The target is the proteinase inhibitor I36 SMPI from Streptomycetaceae.

Target sequence: MRTTTPATMLTAATLAAATVLLPTAAPAAGAAAVPRGTCGPGELCLWGKPDYRGARQTHELFRVEIQNCVPLPPGTDAQSLVNRLGRPVTTYQSDECEETGEFETYPGDGTWIPQSPHRVRAFKVWER
Starting binder sequence: QDKELEKIAKKQKKKFLKYLKKGDKKKAKKAIRKLHKALIENADREEFNEILFKEFQLMNALYRAKFLQ

Backbone model:
């Protein structure tokens, strides 16, 4: 009994549909660039993953205590950031802003950091 | 004024490289912290800020490579 009949034609779902629709989503828009509207003036924006991906948190200049250590929420860190505060920002590996760990300082307006050299657990915003 | 800031940065870079070679982690970090303080005190200068921030980032990268690998 030959049951390997022409049922093979049922694999016909093979071609037409799959190839046409997939490419439209491919631009990986999330990875390519951060639109300026994603982090507005007067804001420090931090993301849990590199390239402005993952959980985002936003800190507004008028809410942060200038020159004081601002820890991120417990159990969170950041690996990319945008500084639009108009003030210098220091990011710290230490959740207590200790300079014995890694820390990095970025100038004010318009700094985009797609990959922090350390996991950020706290920051300071400087008056100057 | 700009010359004074450049002198501070040059001094701390020399100290940093000295202590990096000696493997003195604490004194190498101290040079980084002193450059950082100078950056913060002069952060309103666009051109020097960019140069000094890049120097600071380089010193951090060298420190990381030497002591944190």
């Amino acid at each position: 009994m030959r049951t390997t009949t022409p049922a093979t034609m049922l694999t016909a779902a093979t071609l037409a549909a799959a190839t046409v629709l997939l490419p439209t989503a491919a631009p990986a828009a999330g990875a390519a660039a951060v639109p300026r509207g994603t982090c507005g003036p007067g804001e420090l924006c931090l993301w849990g993953k590199p390239d402005y991906r993952g959980a985002r948190q936003t800190h507004e200049l008028f809410r942060v205590e200038i020159q004081n250590c601002v820890p991120l929420p417990p159990g969170t860190d950041a690996q990319s950031l945008v500084n639009r505060l108009g003030r210098p920002v220091t990011t710290y590996q230490s959740d207590e802003c200790e300079e014995t760990g890694e820390f990095e300082t970025y100038p004010g307006d318009g700094t985009w950091i797609p990959q922090s050299p350390h996991r950020v657990r706290a920051f300071k915003v400087w008056e100057r | 004024q700009d010359k004074e800031l450049e002198k501070i940065a040059k001094k701390q870079k020399k100290k940093f490289l000295k202590y990096l070679k000696k493997g003195d982690k604490k004194k190498a970090k101290k040079a980084i912290r002193k450059l950082h303080k100078a950056l913060i005190e002069n952060a309103d200068r666009e051109e020097f800020n960019e140069i000094l921030f890049k120097e600071f980032q380089l010193m951090n990268a060298l420190y990381r490579a030497k002591f944190l690998q």

Structures and outcomes alike are computed, not measured: each binding change is a structure-prediction model's judgement of the interface.

## Design 1: Asp2Asn, Phe53Leu

Seemingly, the Asp2Asn and Phe53Leu variant's affinity for the target, compared with that of the parent, was higher, and it became the new parent. Binder residue 2 lay in the N-terminal loop and had no steady target contact with either side chain. Residue 53 was in helix 3, where Phe53 packed against target residues Thr105, Tyr106 and Pro107. Leu53 kept Thr105 and Pro107 but lost Tyr106. Nearby, binder Asn60 gained packing on Glu104 while Gln57 lost it. The smaller leucine may have fitted this partly nonpolar patch with less crowding, though the paired swaps were not separated.

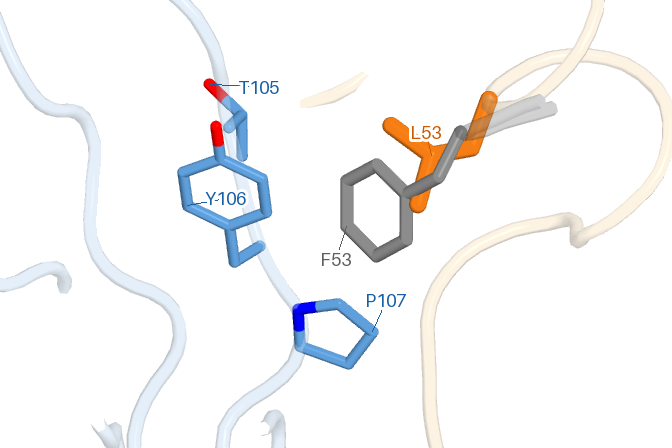
Close-up of Phe53Leu, with the old side chain gray, the new one orange and target residues Thr105, Tyr106 and Pro107 blue. Each close-up shows one of several predicted models, with close polar atoms joined by dashes; the text goes by what most predictions agree on, which may be fewer bonds.

## Design 2: Arg64Lys, Leu68Ala

The call on Arg64Lys with Leu68Ala was a predicted change for the worse, and a large one, so the parent stayed as it was. Arg64, in helix 3, had formed salt bridges with target Glu102 and Glu104 and packed on Glu102 and Pro117. Leu68, in the C-terminal loop, had packed on Glu102. Neither Lys64 nor Ala68 held a steady target contact. The modelled pose also shifted, and binder His36 lost its hydrogen bond to Thr90. Lysine kept the positive charge, so charge alone was seemingly not enough at position 64, although the loss of Leu68 may have contributed.

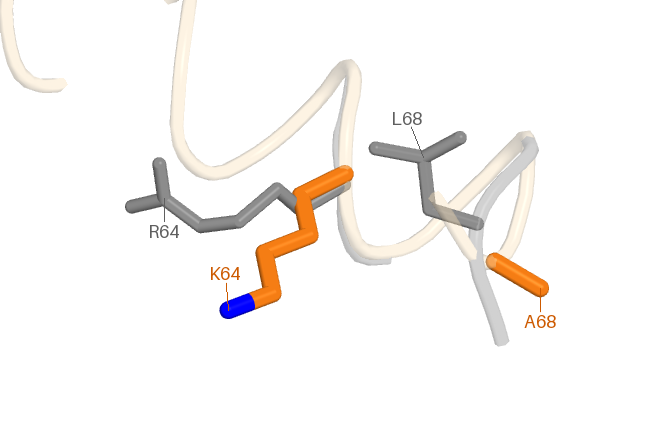
Close-up of Arg64Lys and Leu68Ala, with the old binder laid onto the new pose and no target residue close enough to be drawn.

## Design 3: Ile40Val, Asn60Gln

Ile40Val and Asn60Gln vs. the parent, in predicted binding: advantage to the variant, which became the new parent. In helix 2, Ile40 had packed on target Trp126, and the slightly smaller Val40 did the same. In helix 3, the Asn60 side chain had hydrogen-bonded to the backbone of Phe103 and to Glu104, and had also packed on Glu104. Gln60 kept only the backbone hydrogen bond. Elsewhere, binder Lys29 gained packing on Thr100 and a salt bridge with Glu102, while Arg64 gained a hydrogen bond to the backbone of Phe103 and lost its packing on Glu102. Those new polar contacts may have outweighed the losses, but neither swap can be credited alone.

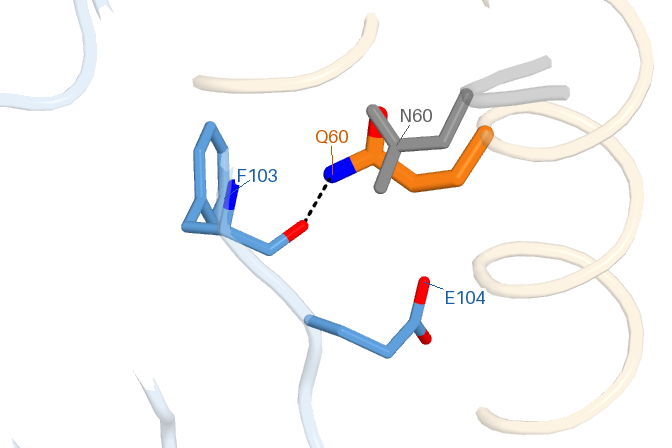
Close-up of Asn60Gln, with target residues Phe103 and Glu104.

## Design 4: His36Asp, Arg45Ala

With His36Asp and Arg45Ala, the binder was expected to bind far less tightly, and the parent was kept. His36, in the middle of helix 2, had hydrogen-bonded to target Thr90 and Thr105 and packed on Thr90 and Phe103. Arg45, in the loop between helices 2 and 3, had made only marginal contact with Arg128. The model could not place the variant with confidence, so no new contacts can be described. Aspartate is smaller than histidine and lacks its aromatic ring, which probably left the site beside Phe103 poorly filled.

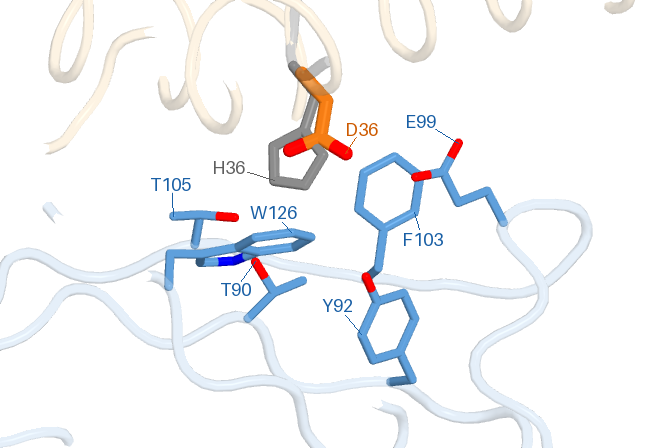
Close-up of His36Asp, with the variant laid onto the parent's pose and target residues Thr90, Tyr92, Glu99, Phe103, Thr105 and Trp126.

## Design 5: Gln57Tyr, Arg64Phe

Carrying Gln57Tyr and Arg64Phe, the binder was probably a much weaker binder than the parent, which remained in place. Both positions were in helix 3. The Gln57 side chain had hydrogen-bonded to the backbone of Thr105. Arg64 had bridged Glu102 and Glu104, hydrogen-bonded to the backbone of Phe103 and packed on Pro117. No reliable placement was predicted for the variant. Phenylalanine has no charge with which to answer two glutamates, a likely reason for the loss, although Gln57Tyr may have added to it.

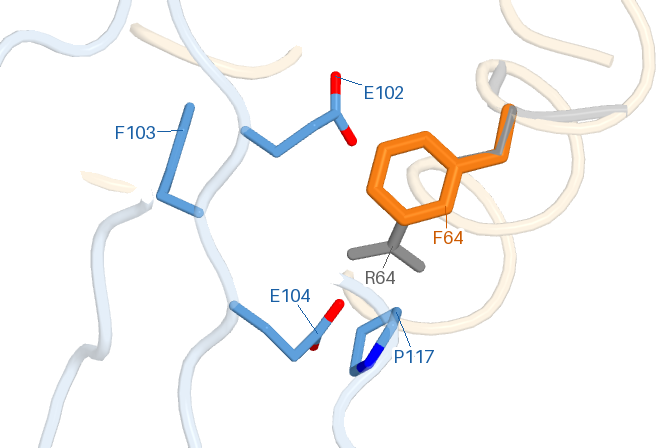
Close-up of Arg64Phe, with the variant laid onto the parent's pose and target residues Glu102, Phe103, Glu104 and Pro117.

## Design 6: His36Ser, Arg64Lys

Seemingly, the His36Ser and Arg64Lys variant's affinity for the target, compared with that of the parent, was much lower, and the parent did not change. The parent's His36 had held Thr90 and Thr105 by hydrogen bonds and packed on Thr90 and Phe103, while its Arg64 had made the salt bridges to Glu102 and Glu104. The variant's predicted position on the target was too uncertain to read. Serine is polar but much smaller than histidine, so it probably could not cover the same surface. How much of the loss came from each swap is unknown.

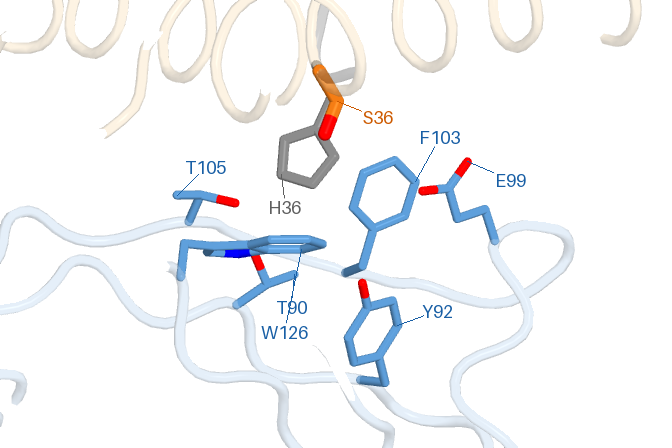
Close-up of His36Ser, with the variant laid onto the parent's pose and target residues Thr90, Tyr92, Glu99, Phe103, Thr105 and Trp126.

## Design 7: His36Ile, Arg64Val

The call on His36Ile with Arg64Val was a predicted change for the worse, again a large one, and the parent was retained. The same two sites were involved: His36 against Thr90, Phe103 and Thr105, and Arg64 against Glu102, Glu104, Pro117 and the Phe103 backbone. The binding pose could not be modelled confidently. Isoleucine and valine have nonpolar side chains, so neither could replace the hydrogen bonds or salt bridges made by the residues they displaced.

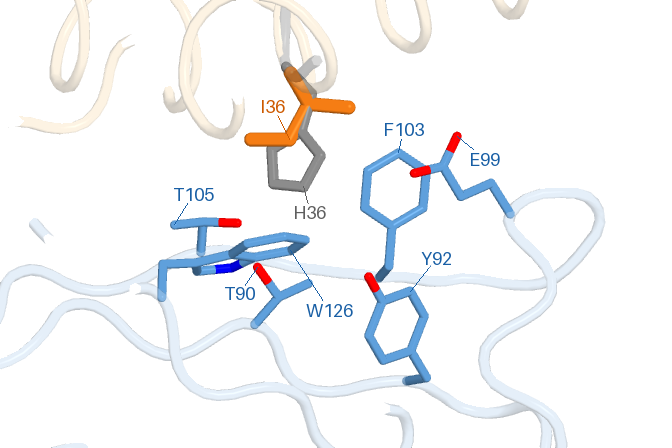
Close-up of His36Ile, with the variant laid onto the parent's pose and target residues Thr90, Tyr92, Glu99, Phe103, Thr105 and Trp126.

## Design 8: Phe56Lys, Tyr63Glu

Phe56Lys and Tyr63Glu vs. the parent, in predicted binding: a large advantage to the parent, which was carried on. Phe56, in helix 3, had packed on target Phe103 and Thr105. Tyr63, further along the same helix, had only brushed Glu102. The variant had no trustworthy predicted pose. Replacing an aromatic ring with a charged, flexible lysine probably removed the packing against Phe103, although Tyr63Glu also placed a negative charge in a region with target glutamates.

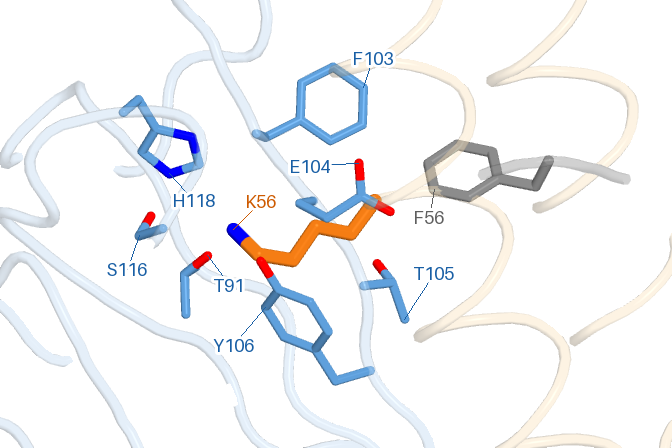
Close-up of Phe56Lys, with the variant laid onto the parent's pose and target residues Thr91, Phe103, Glu104, Thr105, Tyr106, Ser116 and His118.

## Design 9: Arg45Asn, Leu58Pro

With Arg45Asn and Leu58Pro, the binder was expected to bind more tightly, and it became the new parent. Arg45, in the loop between helices 2 and 3, had made only slight contact with Arg128, and Asn45 made no steady one. Residue 58, in helix 3, touched the target neither as leucine nor as proline. The changes appeared elsewhere: binder Leu52 now packed on Thr105, Tyr106 and Pro107, while Lys29 lost its salt bridge with Glu102, and Leu53 and Phe56 lost their packing on Thr105. These mixed gains and losses do not clearly explain the result.

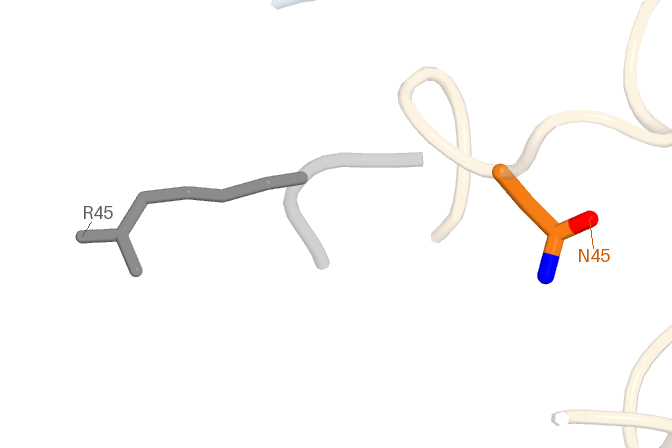
Close-up of Arg45Asn, with the old binder laid onto the new pose and no target residue close enough to be drawn.

## Design 10: Lys29Tyr, His36Ser

Carrying Lys29Tyr and His36Ser, the binder was probably a much weaker binder than the parent, which stayed unchanged. Lys29, in helix 2, had used its side chain to hydrogen-bond to the backbone of Glu99 and Gly101, and had packed on Thr100. In this parent, His36 hydrogen-bonded to Glu99 as well as to Thr90 and Thr105, and packed on Thr90 and Phe103. The model gave the variant no dependable placement. The small serine probably left much of the histidine's role unfilled, but the tyrosine swap was not tested apart from it.

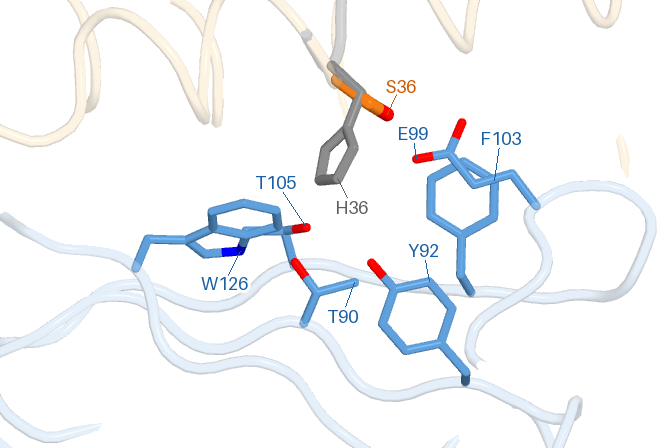
Close-up of His36Ser from the pair with Lys29Tyr, with the variant laid onto the parent's pose and target residues Thr90, Tyr92, Glu99, Phe103, Thr105 and Trp126.

## Design 11: Lys29Ser, His36Ser

Seemingly, the Lys29Ser and His36Ser variant's affinity for the target, compared with that of the parent, was much lower, and the parent held. The swaps affected the same helix 2 contacts: Lys29 with the Glu99 to Gly101 loop, and His36 with Thr90, Glu99, Phe103 and Thr105. Once more, the predicted pose was too uncertain to interpret. Two long or broad side chains had become two short ones, which probably reduced the reach of this face of the binder.

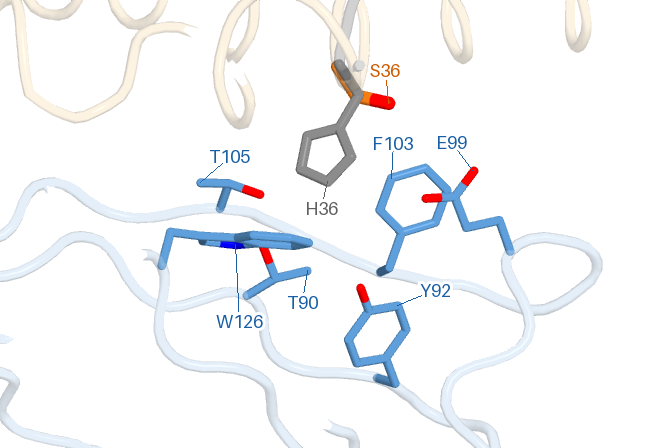
Close-up of His36Ser from the pair with Lys29Ser, with the variant laid onto the parent's pose and target residues Thr90, Tyr92, Glu99, Phe103, Thr105 and Trp126.

## Design 12: Gln60Trp, Leu68Asn

The call on Gln60Trp with Leu68Asn was a predicted change for the worse, and the parent was kept. In helix 3, Gln60 had hydrogen-bonded to the backbone of Phe103 and packed on Glu104. Trp60 kept that hydrogen bond but packed on Phe103 instead. Leu68, in the C-terminal loop, had packed on Glu102, and Asn68 held no steady contact. Lys29 and Arg64 each gained a hydrogen bond to the target backbone, at Thr100 and Phe103 respectively, while Lys29 lost its packing on Thr100. The bulk of tryptophan may have been awkward here, but the lost Leu68 contact is an equally open explanation.

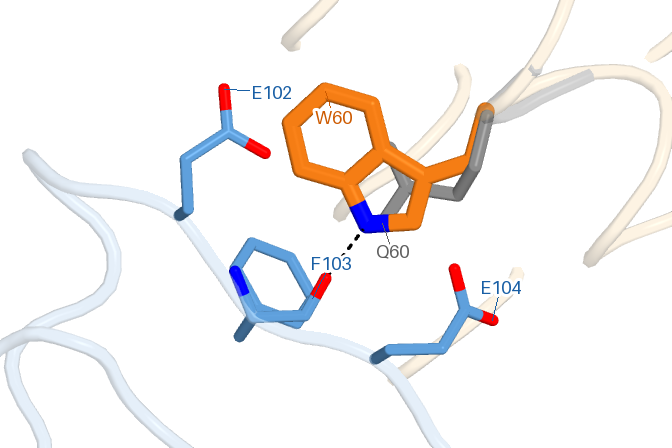
Close-up of Gln60Trp, with the old binder laid onto the new pose and target residues Glu102, Phe103 and Glu104.

## Design 13: Lys29Arg, Leu52Met

Lys29Arg and Leu52Met vs. the parent, in predicted binding: a large advantage to the parent, which was not replaced. Arg29 kept the side-chain hydrogen bonds to the backbone of Glu99 and Gly101 but lost the packing on Thr100. In helix 3, Leu52 had packed on Thr105, Tyr106 and Pro107, whereas Met52 reached only Thr105. His36 also lost its hydrogen bond to Glu99. The weaker packing at residue 52 may have mattered, but the contacts do not fully account for so large a drop.

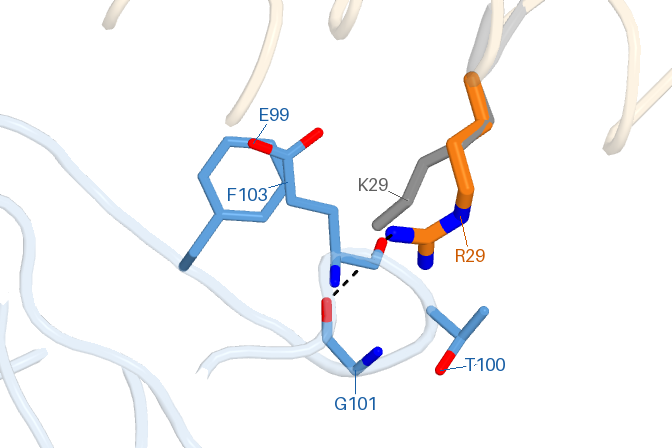
Close-up of Lys29Arg, with target residues Glu99, Thr100, Gly101 and Phe103.

## Design 14: Arg33Ala, Leu52Met

With Arg33Ala and Leu52Met, the binder was expected to bind far less tightly, so the parent remained. Arg33, in helix 2, had formed a salt bridge with Glu99 and packed on Glu99 and Phe103. Leu52 had packed on Thr105, Tyr106 and Pro107. No firm placement emerged for the variant. Alanine is small and uncharged, so it could not maintain the salt bridge, although Leu52Met may share responsibility.

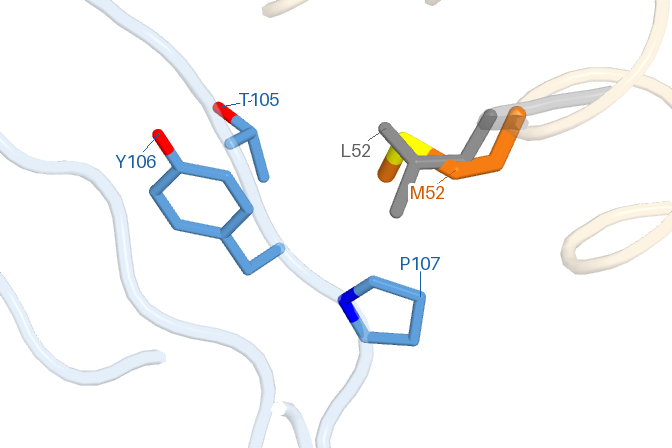
Close-up of Leu52Met, with target residues Thr105, Tyr106 and Pro107.

## Design 15: His36Leu, Leu68Asn

Carrying His36Leu and Leu68Asn, the binder was probably a much weaker binder than the parent, which was carried on again. His36 had hydrogen-bonded to Thr90, Glu99 and Thr105 and packed on Thr90 and Phe103, and Leu68 had packed on Glu102. The model did not settle on a reliable pose. Leucine has bulk but cannot hydrogen-bond through its side chain, which probably made it a poor stand-in for histidine.

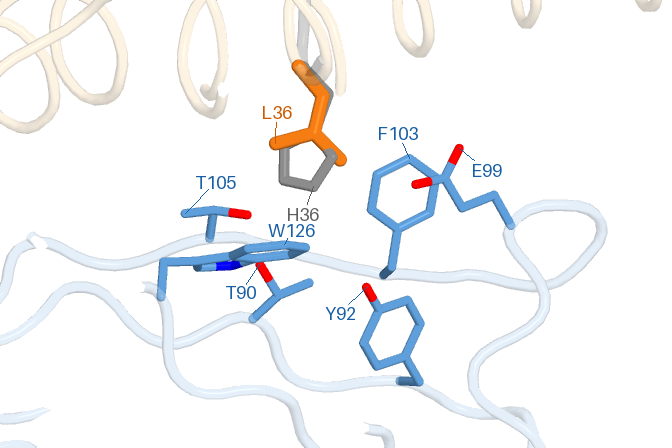
Close-up of His36Leu, with the variant laid onto the parent's pose and target residues Thr90, Tyr92, Glu99, Phe103, Thr105 and Trp126.

## Design 16: Phe48Glu, Ala65Val

Seemingly, the Phe48Glu and Ala65Val variant's affinity for the target, compared with that of the parent, was much lower, and the parent stood. Phe48, in helix 3, had packed on target Pro88, while Ala65, in the same helix, had no steady target contact. The variant could not be positioned confidently. A charged glutamate is a poor substitute for an aromatic ring against proline, which probably contributed to the loss.

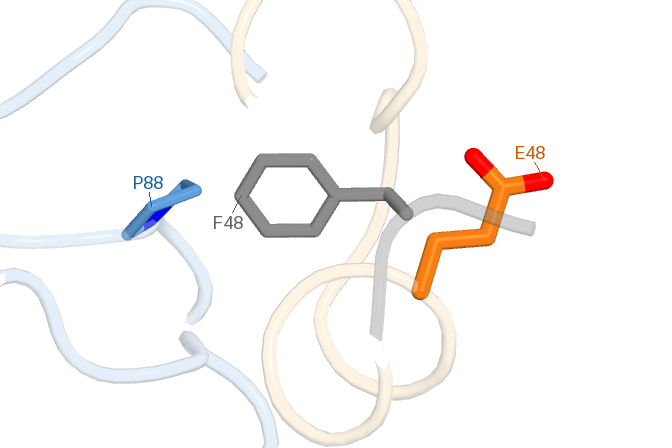
Close-up of Phe48Glu, with the variant laid onto the parent's pose and target residue Pro88.

The overall best was therefore design 9, which carried Asp2Asn, Ile40Val, Arg45Asn, Phe53Leu, Leu58Pro and Asn60Gln. It was predicted to bind far better than the starting binder.

Final binder sequence: QNKELEKIAKKQKKKFLKYLKKGDKKKAKKAIRKLHKALVENADNEEFNEILLKEFQPMQALYRAKFLQ

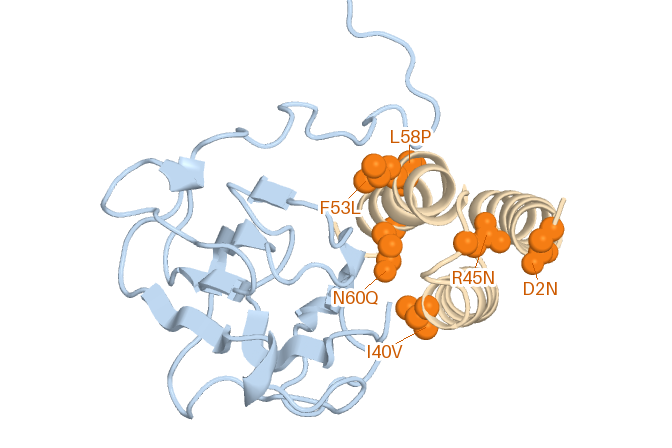
The whole final complex, with the target pale blue, the binder pale orange and the side chains that differ from the start shown as orange spheres.

## What this target wants from a binder

The predictions favor a binder that joins polar and charged contacts to a nonpolar patch. Position 36 has the most consistent record: histidine combines breadth with hydrogen bonding beside Thr90, Phe103 and Thr105, and aspartate, serine, isoleucine and leucine all came out far worse, though always with a second swap. Position 64 favors arginine, facing Glu102 and Glu104. Lysine, phenylalanine and valine each accompanied large losses, so positive charge alone seems insufficient.

Lysine at 29 and arginine at 33 suit the Glu99 to Gly101 stretch, but their replacements were tested only in pairs. Phenylalanines at 48 and 56 appear to suit Pro88 and Phe103, and charged replacements are best avoided there. Near Thr105, Tyr106 and Pro107, leucine is favored at 52 and 53, with methionine at 52 doubtful. Valine serves at 40 against Trp126, and glutamine at 60 looks safer than tryptophan. Leucine at 68 adds packing on Glu102, but its own weight remains unresolved.